How does a binder grip a surface that is partly greasy and partly charged? This site on a WLM domain-containing protein from Triticinae mixes nonpolar helix and loop residues with glutamates and arginines. Covering the first kind is usually rewarding, while burying the second costs water contacts that need replacing.

The target sequence: MEVGDLHKVWEIRALKRKPEEPAARALLNRVAKQVQPIMRRRKWRVKVLSEFSPKNPRLLGLNVNRGVEVKLRLRRDGRDLDFIPYEEVLDTMLHELAHNARGPHDAQFYKLWDELRKTELIL

The starting binder, a nanobody of 115 residues: QVQLVESGGGLVQAGGSLRLSCAASGFTISNANLYWYRQAPGKEREWVAAIISMVDALEYADSVKGRFTISRDNAKNTVYLQMNSLKPEDTAVYYCYVRGRGPYWGQGTQVTVSA

Predicted complex (target, then binder):
């Protein structure tokens, strides 16, 4: 751990019980690398970035305690071998990072999320 | 029809090297996730190395990092595993695995590393 750089993803965890764990880990690592500059600029931290597979199919991501853990769905519900496209996973990550600054889904939240999208997604 | 054919296995003394090949037909490997697995007698099949094309990454199991290198030649539609500094515990049947429209496995190639 480098001294003085606290605004990053500190640990990656993929689900070990799922097939093709190396692909899930690579996807999480790529997301973490891509959002590093935003996190540094905005002074955001994520202690653990993890894969999850919640029973609720509409739940794509979760931010626990403003960055203690950010959880991302990486595989389509019920299809463990069908990875969600990178850009969609990245968009979910940007949504969860916005929760480091804004708890409720209000106008300020959506403005922040849109700003992150313009920076990181292809336009 | 997808077909994977591994080759390059054999008997080698500890400290030696081998290069495994996996020739693919029936699909193009350039956009696929490509894996090598191995299975020692009496053990479960274990992952060794991968090319994760969707994010352009190479991944290795801890037991082989620094000794094995996965690569591909898109023109020959072939995946390689360069194995250096081989140890007796690397003895196994090595399988090529491709995730495309379904799980596809090769027939395997035997690698035996003698002390």
């Amino acid at each position: 751990m480098e001294v003085g750089d606290l605004h990053k993803v500190w640990e990656i965890r993929a689900l070990k019980r799922k097939p093709e764990e190396p692909a899930a880990r690579a996807l999480l690592n790529r997301v973490a690398k891509q959002v590093q500059p935003i996190m540094r600029r905005r002074k955001w931290r994520v202690k653990v970035l993890s894969e999850f597979s919640p029973k609720n199919p509409r739940l794509l991501g979760l931010n626990v305690n403003r960055g203690v853990e950010v959880k991302l769905r990486l595989r389509r519900d019920g299809r463990d071998l069908d990875f969600i496209p990178y850009e969609e996973v990245l968009d979910t990550m940007l949504h969860e990072l916005a929760h480091n600054a804004r708890g409720p889904h209000d106008a300020q939240f959506y403005k922040l999320w849109d700003e992150l999208r313009k920076t990181e997604l292809i336009l | 029809q997808v077909q994977l054919v591994e080759s390059g296995g054999g008997l080698v003394q500890a400290g030696g090297s081998l290069r495994l090949s996996c020739a693919a037909s029936g699909f193009t490997i350039s956009n696929a996730n490509l894996y090598w697995y191995r299975q020692a007698p009496g053990k479960e099949r274990e992952w060794v190395a991968a090319i994760i094309s969707m994010v352009d990454a190479l991944e290795y199991a801890d037991s082989v990092k620094g000794r094995f290198t996965i690569s591909r030649d898109n023109a020959k539609n072939t995946v390689y595993l360069q194995m250096n500094s081989l140890k007796p515990e690397d003895t196994a049947v090595y399988y090529c695995y491709v995730r495309g429209r379904g799980p596809y496995w090769g027939q395997g190639t035997q690698v035996t590393v003698s002390a």

Residues are numbered sequentially along each chain, not by an antibody scheme. All structures and binding outcomes here are computational estimates, and none has been measured. Each mutant is compared with its parent, the best design up to that point.

Problem: What does A57S do in the binder's CDR2?

Solution: Predicted affinity is essentially unchanged. Alanine only grazes the target's helical Ala26, and serine does the same, so the added hydroxyl appears to have little to do. The parent stays.

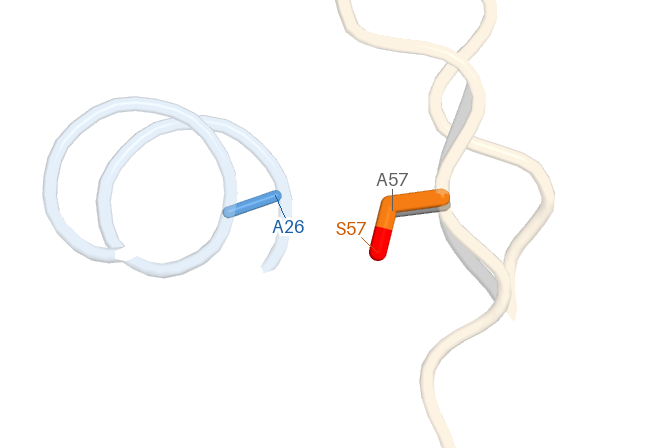
A57S beside target Ala26, with the old side chain gray, the new one orange and target residues blue, as in all close-ups. Throughout, dashed lines are the polar contacts of just the one model drawn; only those that persist from model to model count as bonds in the text.

Problem: How does M54V, also in CDR2, compare?

Solution: The predicted effect is strongly negative. Binder Met54 lies against target Ala23, Leu27 and Phe83, a nonpolar patch spanning helix and loop. The valine mutant has no reliable pose, plausibly because a short, branched side chain cannot reach across that patch.

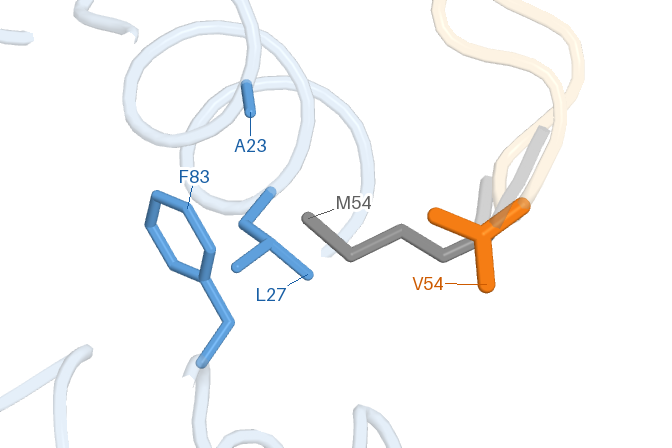
M54V with target Ala23, Leu27 and Phe83.

Problem: What follows from R99W in CDR3?

Solution: This mutant comes out behind in the prediction. Binder Arg99 rests on target Glu20 and Leu81 and forms a salt bridge with the glutamate. Tryptophan leaves the binding geometry uncertain; its rigid double ring may fit poorly between these loop residues.

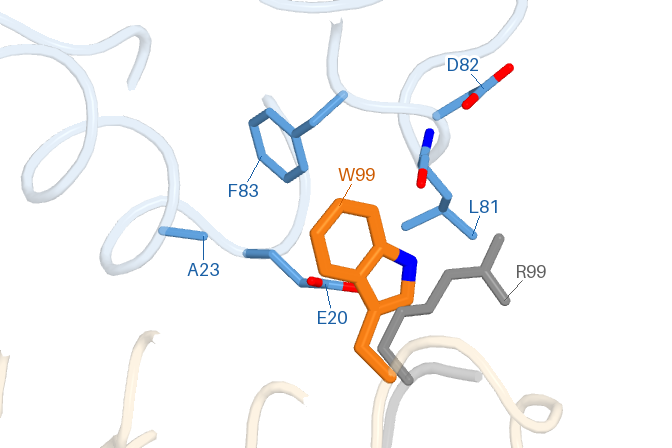
R99W laid onto the parent's pose, with target Glu20, Ala23, Leu81, Asp82 and Phe83.

Problem: And R99K at the same position?

Solution: The change is computed to be favorable. Lysine still touches target Glu20 and Leu81, although the salt bridge is gone. Elsewhere, the backbone of binder Val55 gains a hydrogen bond to target Arg30, binder Glu59 meets target Pro22, and binder Pro103 meets target Leu81. The slimmer side chain may let the whole nanobody settle closer. R99K becomes the parent.

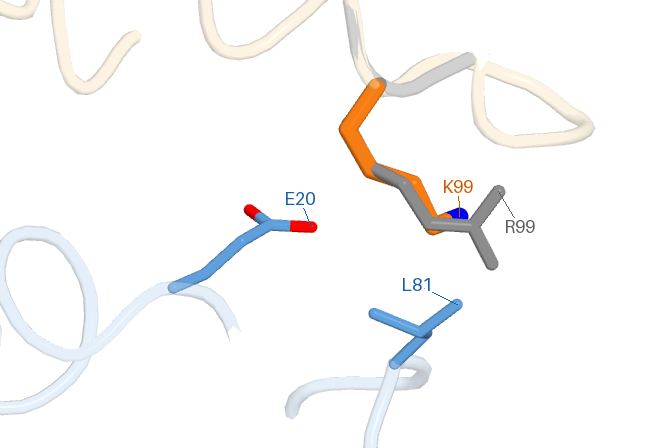
R99K with target Glu20 and Leu81.

Problem: What happens with Y97L in CDR3?

Solution: Predicted affinity is much lower. Binder Tyr97 lies against target Glu20 and hydrogen-bonds to it. Leucine has neither the flat ring nor the hydroxyl, and no dependable pose emerges. This mutant alone cannot tell us which loss matters.

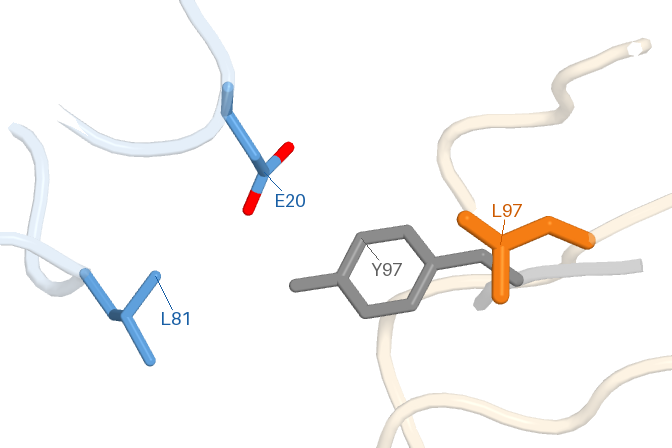
Y97L with target Glu20 and Leu81.

Problem: How does A57R fare in CDR2?

Solution: It falls far behind in the prediction. Alanine barely reaches target Ala26, and with arginine the complex cannot be placed confidently. Since serine is tolerated, the likely trouble is a long, charged side chain beside the target helix.

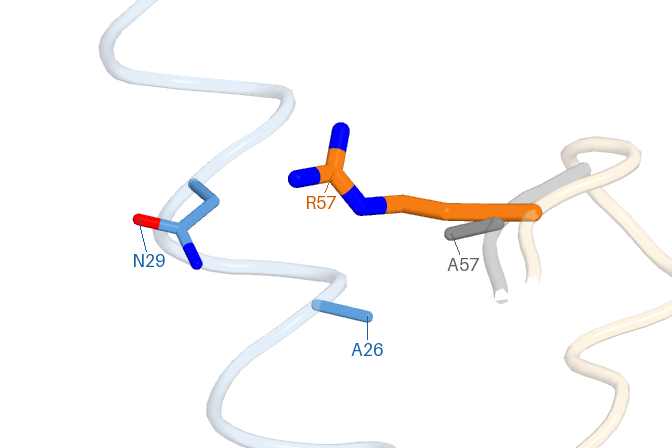
A57R superimposed on the parent's pose, near target Ala26 and Asn29.

Problem: What is the effect of Y35R in CDR1?

Solution: It is computed to be highly unfavorable. Binder Tyr35 hydrogen-bonds to target Glu20 and presses against both that residue and Pro22. Arginine could in principle pair with the glutamate, yet no convincing pose results. A charged group may be a poor neighbor for the nonpolar proline ring.

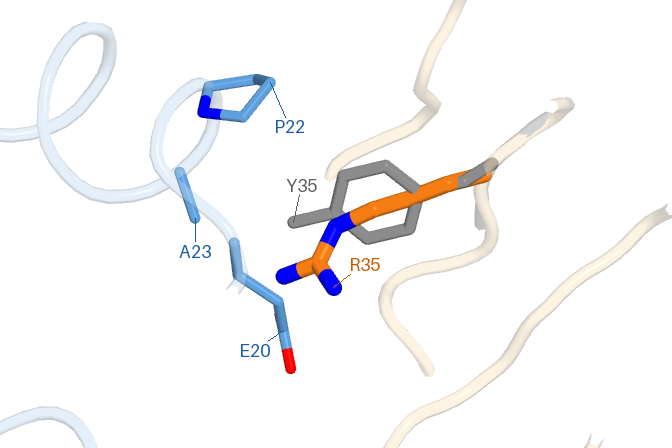
Y35R placed on the parent's pose, with target Glu20, Pro22 and Ala23.

Problem: What about the same residue in CDR3, as Y97R?

Solution: The predicted effect is negative. Tyrosine's hydrogen bond and packing with target Glu20 disappear, and arginine finds no lasting partner. Binder Glu59 also loses touch with target Pro22. An opposite charge nearby does not guarantee a salt bridge.

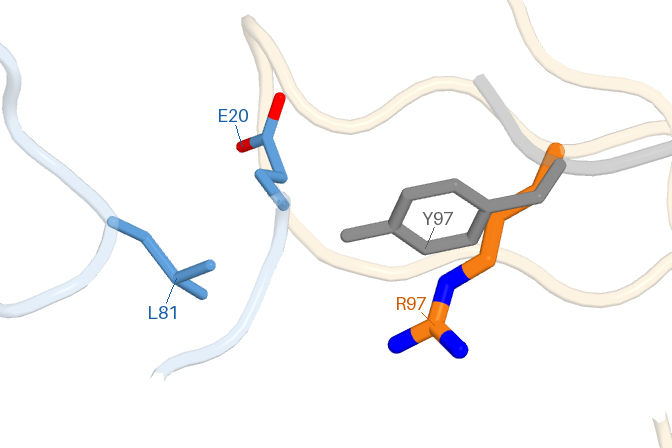
Y97R with target Glu20 and Leu81.

Problem: What does Y35S do in CDR1?

Solution: Predicted affinity drops sharply, and the pose becomes uncertain. Serine keeps a hydroxyl but holds it close to the backbone. It probably lacks the bulk with which tyrosine covers target Glu20 and Pro22.

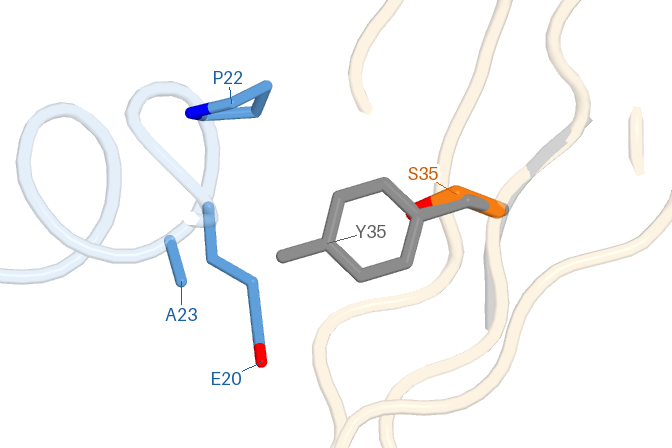
Y35S overlaid on the parent's pose, with target Glu20, Pro22 and Ala23.

Problem: Where does Y97F, in CDR3, land?

Solution: It comes out level with the parent in the prediction. Phenylalanine gives up the hydrogen bond to target Glu20 and keeps no steady target contact, so the contacts do not explain the tie. Perhaps the ring matters by supporting neighboring binder residues. Tyr97 is retained.

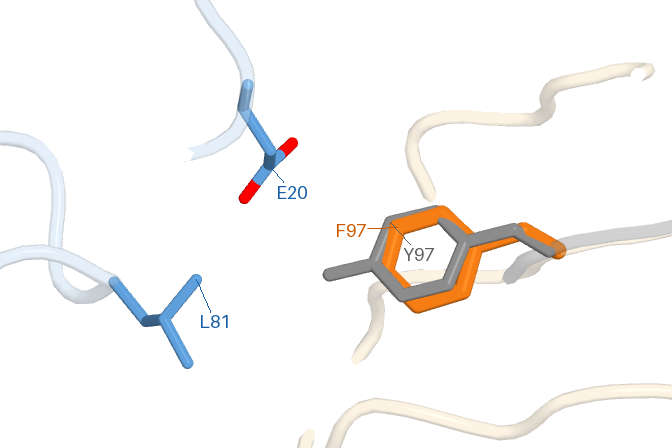
Y97F with target Glu20 and Leu81.

Problem: What comes of A50V in CDR2?

Solution: The predicted effect is large and negative. Binder Ala50 just brushes target Pro22, while the valine mutant has no trustworthy pose. A light contact need not mean spare room: two extra methyl groups may crowd the proline or the binder's own side chains.

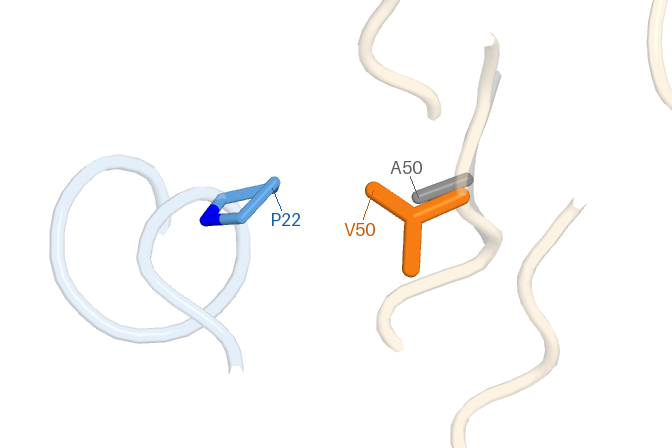
A50V laid onto the parent's pose, beside target Pro22.

Problem: How does N33I in CDR1 compare?

Solution: This mutation is computed to be very unfavorable. Binder Asn33 hydrogen-bonds to target Glu20, which isoleucine's side chain cannot do. The model no longer settles on a pose, perhaps because the carboxylate loses a polar partner.

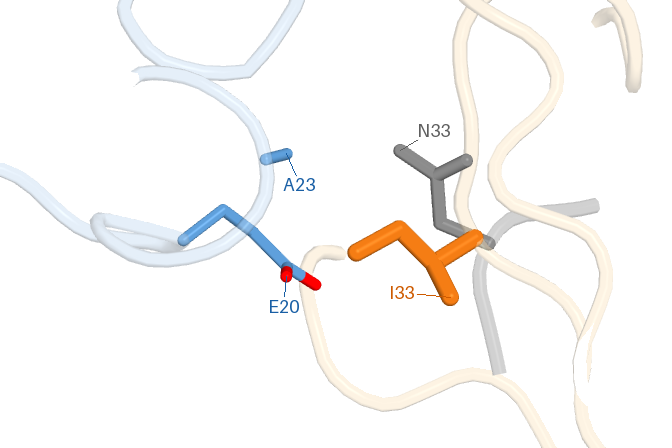
N33I with target Glu20 and Ala23.

Problem: What is the result of E59W in CDR2?

Solution: Predicted affinity is far lower. Binder Glu59 lies along target Pro22 and Ala26, and tryptophan yields no well-defined complex. The ring may be too bulky, or the acid may be needed on a helix that also carries the target's Arg25 and Asn29.

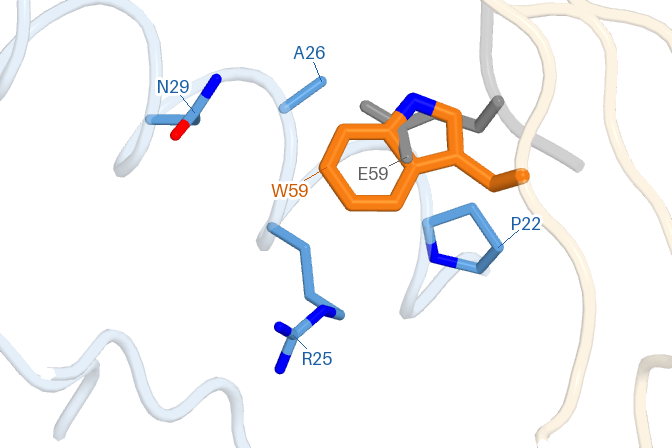
E59W with target Pro22, Arg25, Ala26 and Asn29.

Problem: And E59S, with a smaller side chain?

Solution: It too finishes far behind in the prediction, without a reliable pose. Serine is probably too short to reproduce glutamate's contacts with target Pro22 and Ala26. Bulk alone cannot explain both mutants, which suggests that glutamate's reach, charge or both are useful.

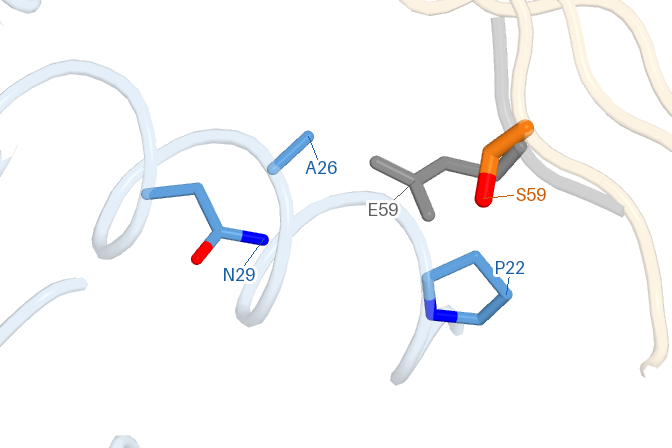
E59S superimposed on the parent's pose, with target Pro22, Ala26 and Asn29.

Problem: What does Y97H do in CDR3?

Solution: The predicted effect is strongly negative. Histidine is aromatic and can hydrogen-bond, yet replacing tyrosine's contacts with target Glu20 leaves the pose unresolved. Taken with leucine, arginine and phenylalanine, it points to a preference for a six-membered, largely nonpolar ring.

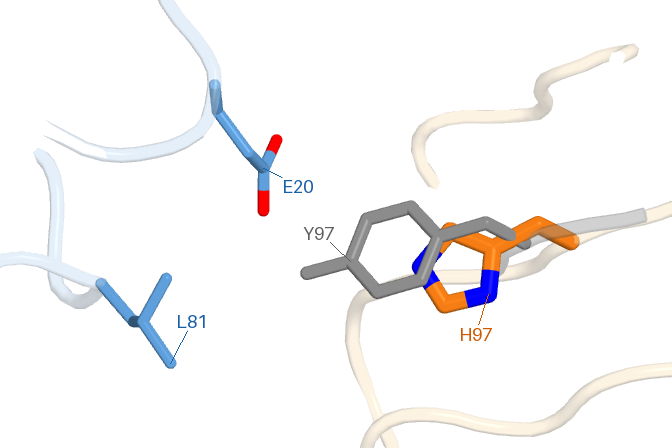
Y97H with target Glu20 and Leu81.

Problem: How does K99A fare in CDR3?

Solution: The computed effect is about neutral. Alanine still touches target Glu20 but no longer reaches Leu81. Binder Tyr97 loses its contacts with target Glu20, and binder Glu59 its contact with target Pro22. The contacts do not explain why this costs so little, but a positive charge here seems dispensable. Lys99 stays.

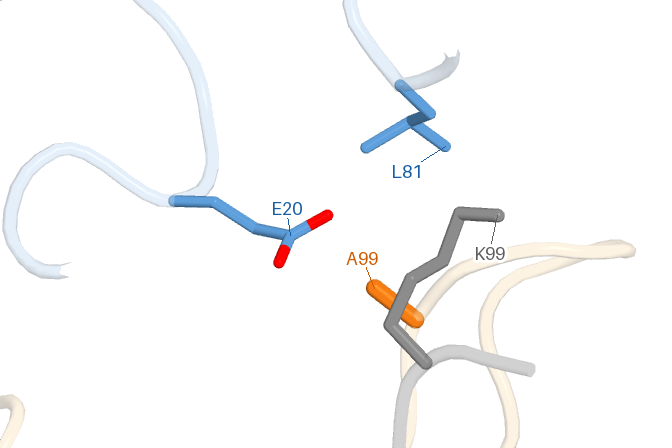
K99A with target Glu20 and Leu81.

Problem: What follows from N33L in CDR1?

Solution: Predicted affinity falls steeply, with no dependable pose. Leucine is close to asparagine in shape but cannot replace its hydrogen bond to target Glu20. Two differently branched hydrocarbons now behave alike, suggesting that the polar amide is what counts.

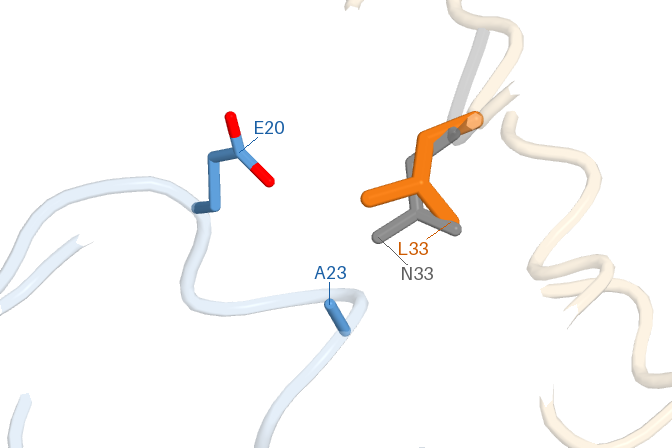
N33L with target Glu20 and Ala23.

Problem: What is the effect of K99H in CDR3?

Solution: It is computed to be unfavorable. Histidine keeps lysine's contacts with target Glu20 and Leu81, and adds hydrogen bonds to Glu20 and the Leu81 backbone. However, binder Val55 parts from target Tyr86, and binder Glu59 from target Pro22. As with tryptophan, a rigid ring may disturb the wider fit.

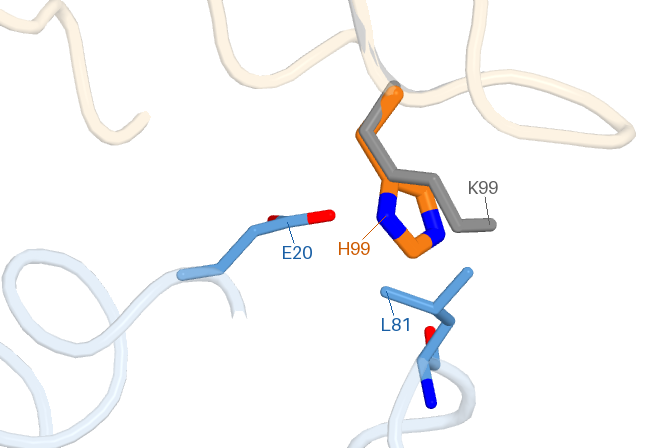
K99H with target Glu20 and Leu81.

Problem: How does Y35I in CDR1 compare?

Solution: Predicted affinity is higher. Isoleucine gives up tyrosine's hydrogen bond to target Glu20 but still packs against Glu20 and Pro22. The binder's framework Trp47 gains a hydrogen bond to target Glu21 and contacts with Glu21 and Arg25. Meanwhile binder Val55 loses target Leu27 and Tyr86, along with its backbone hydrogen bond to Arg30. Compact nonpolar bulk, which neither serine nor arginine offers, may let the binder shift toward the start of the helix. This mutant becomes the parent.

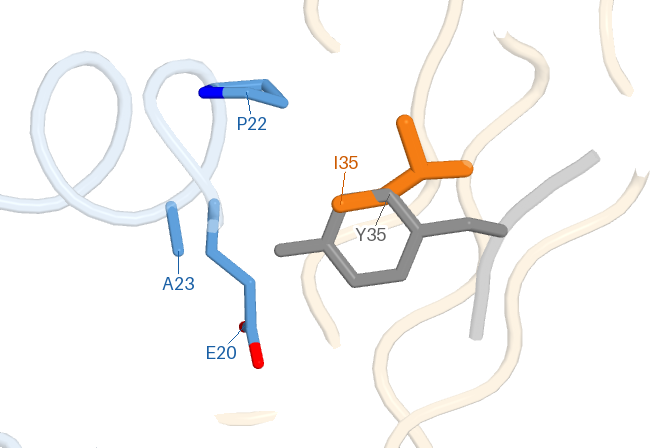
Y35I with target Glu20, Pro22 and Ala23.

The best design overall is Y35I+R99K. It comes out far ahead of the starting nanobody in the prediction, although its modelled interface is only moderately confident.

Its sequence: QVQLVESGGGLVQAGGSLRLSCAASGFTISNANLIWYRQAPGKEREWVAAIISMVDALEYADSVKGRFTISRDNAKNTVYLQMNSLKPEDTAVYYCYVKGRGPYWGQGTQVTVSA

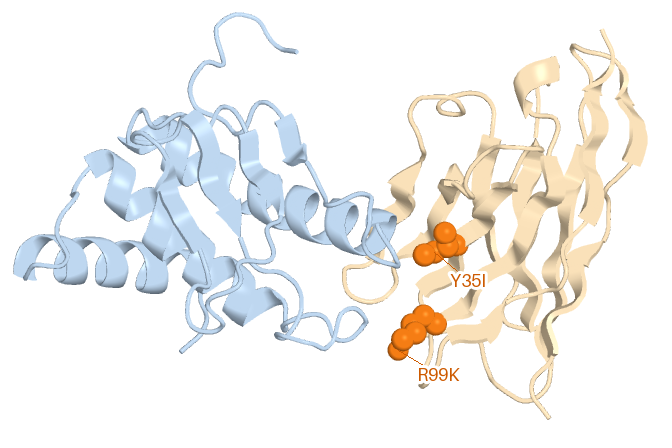
The final complex, with the target pale blue, the binder pale orange and side chains that differ from the start as orange spheres.

So what does this target want? Around its Glu20, the predictions favor a hydrogen-bonding asparagine at binder position 33, compact nonpolar bulk at 35, and tyrosine or phenylalanine at 97. At 99 they favor lysine, tolerate alanine and disfavor rings. Arginine at 35, 97 or 99 does worse than these choices despite the nearby negative charge.

Along the target helix, the predictions favor small residues at binder positions 50 and 57, and methionine's long nonpolar reach at 54, toward target Leu27 and Phe83. Binder Trp47, Ile52 and Val55 also cover this helix, though no mutant tests them. Glutamate is preferred at 59, where in the final model it forms a salt bridge with target Arg25 and hydrogen bonds to Asn29 and the Ala26 backbone. The changes to avoid, by these predictions, are enlarging Ala50, putting arginine at 57, shortening Met54, making Asn33 greasy, and trading Glu59 for something tiny or bulky.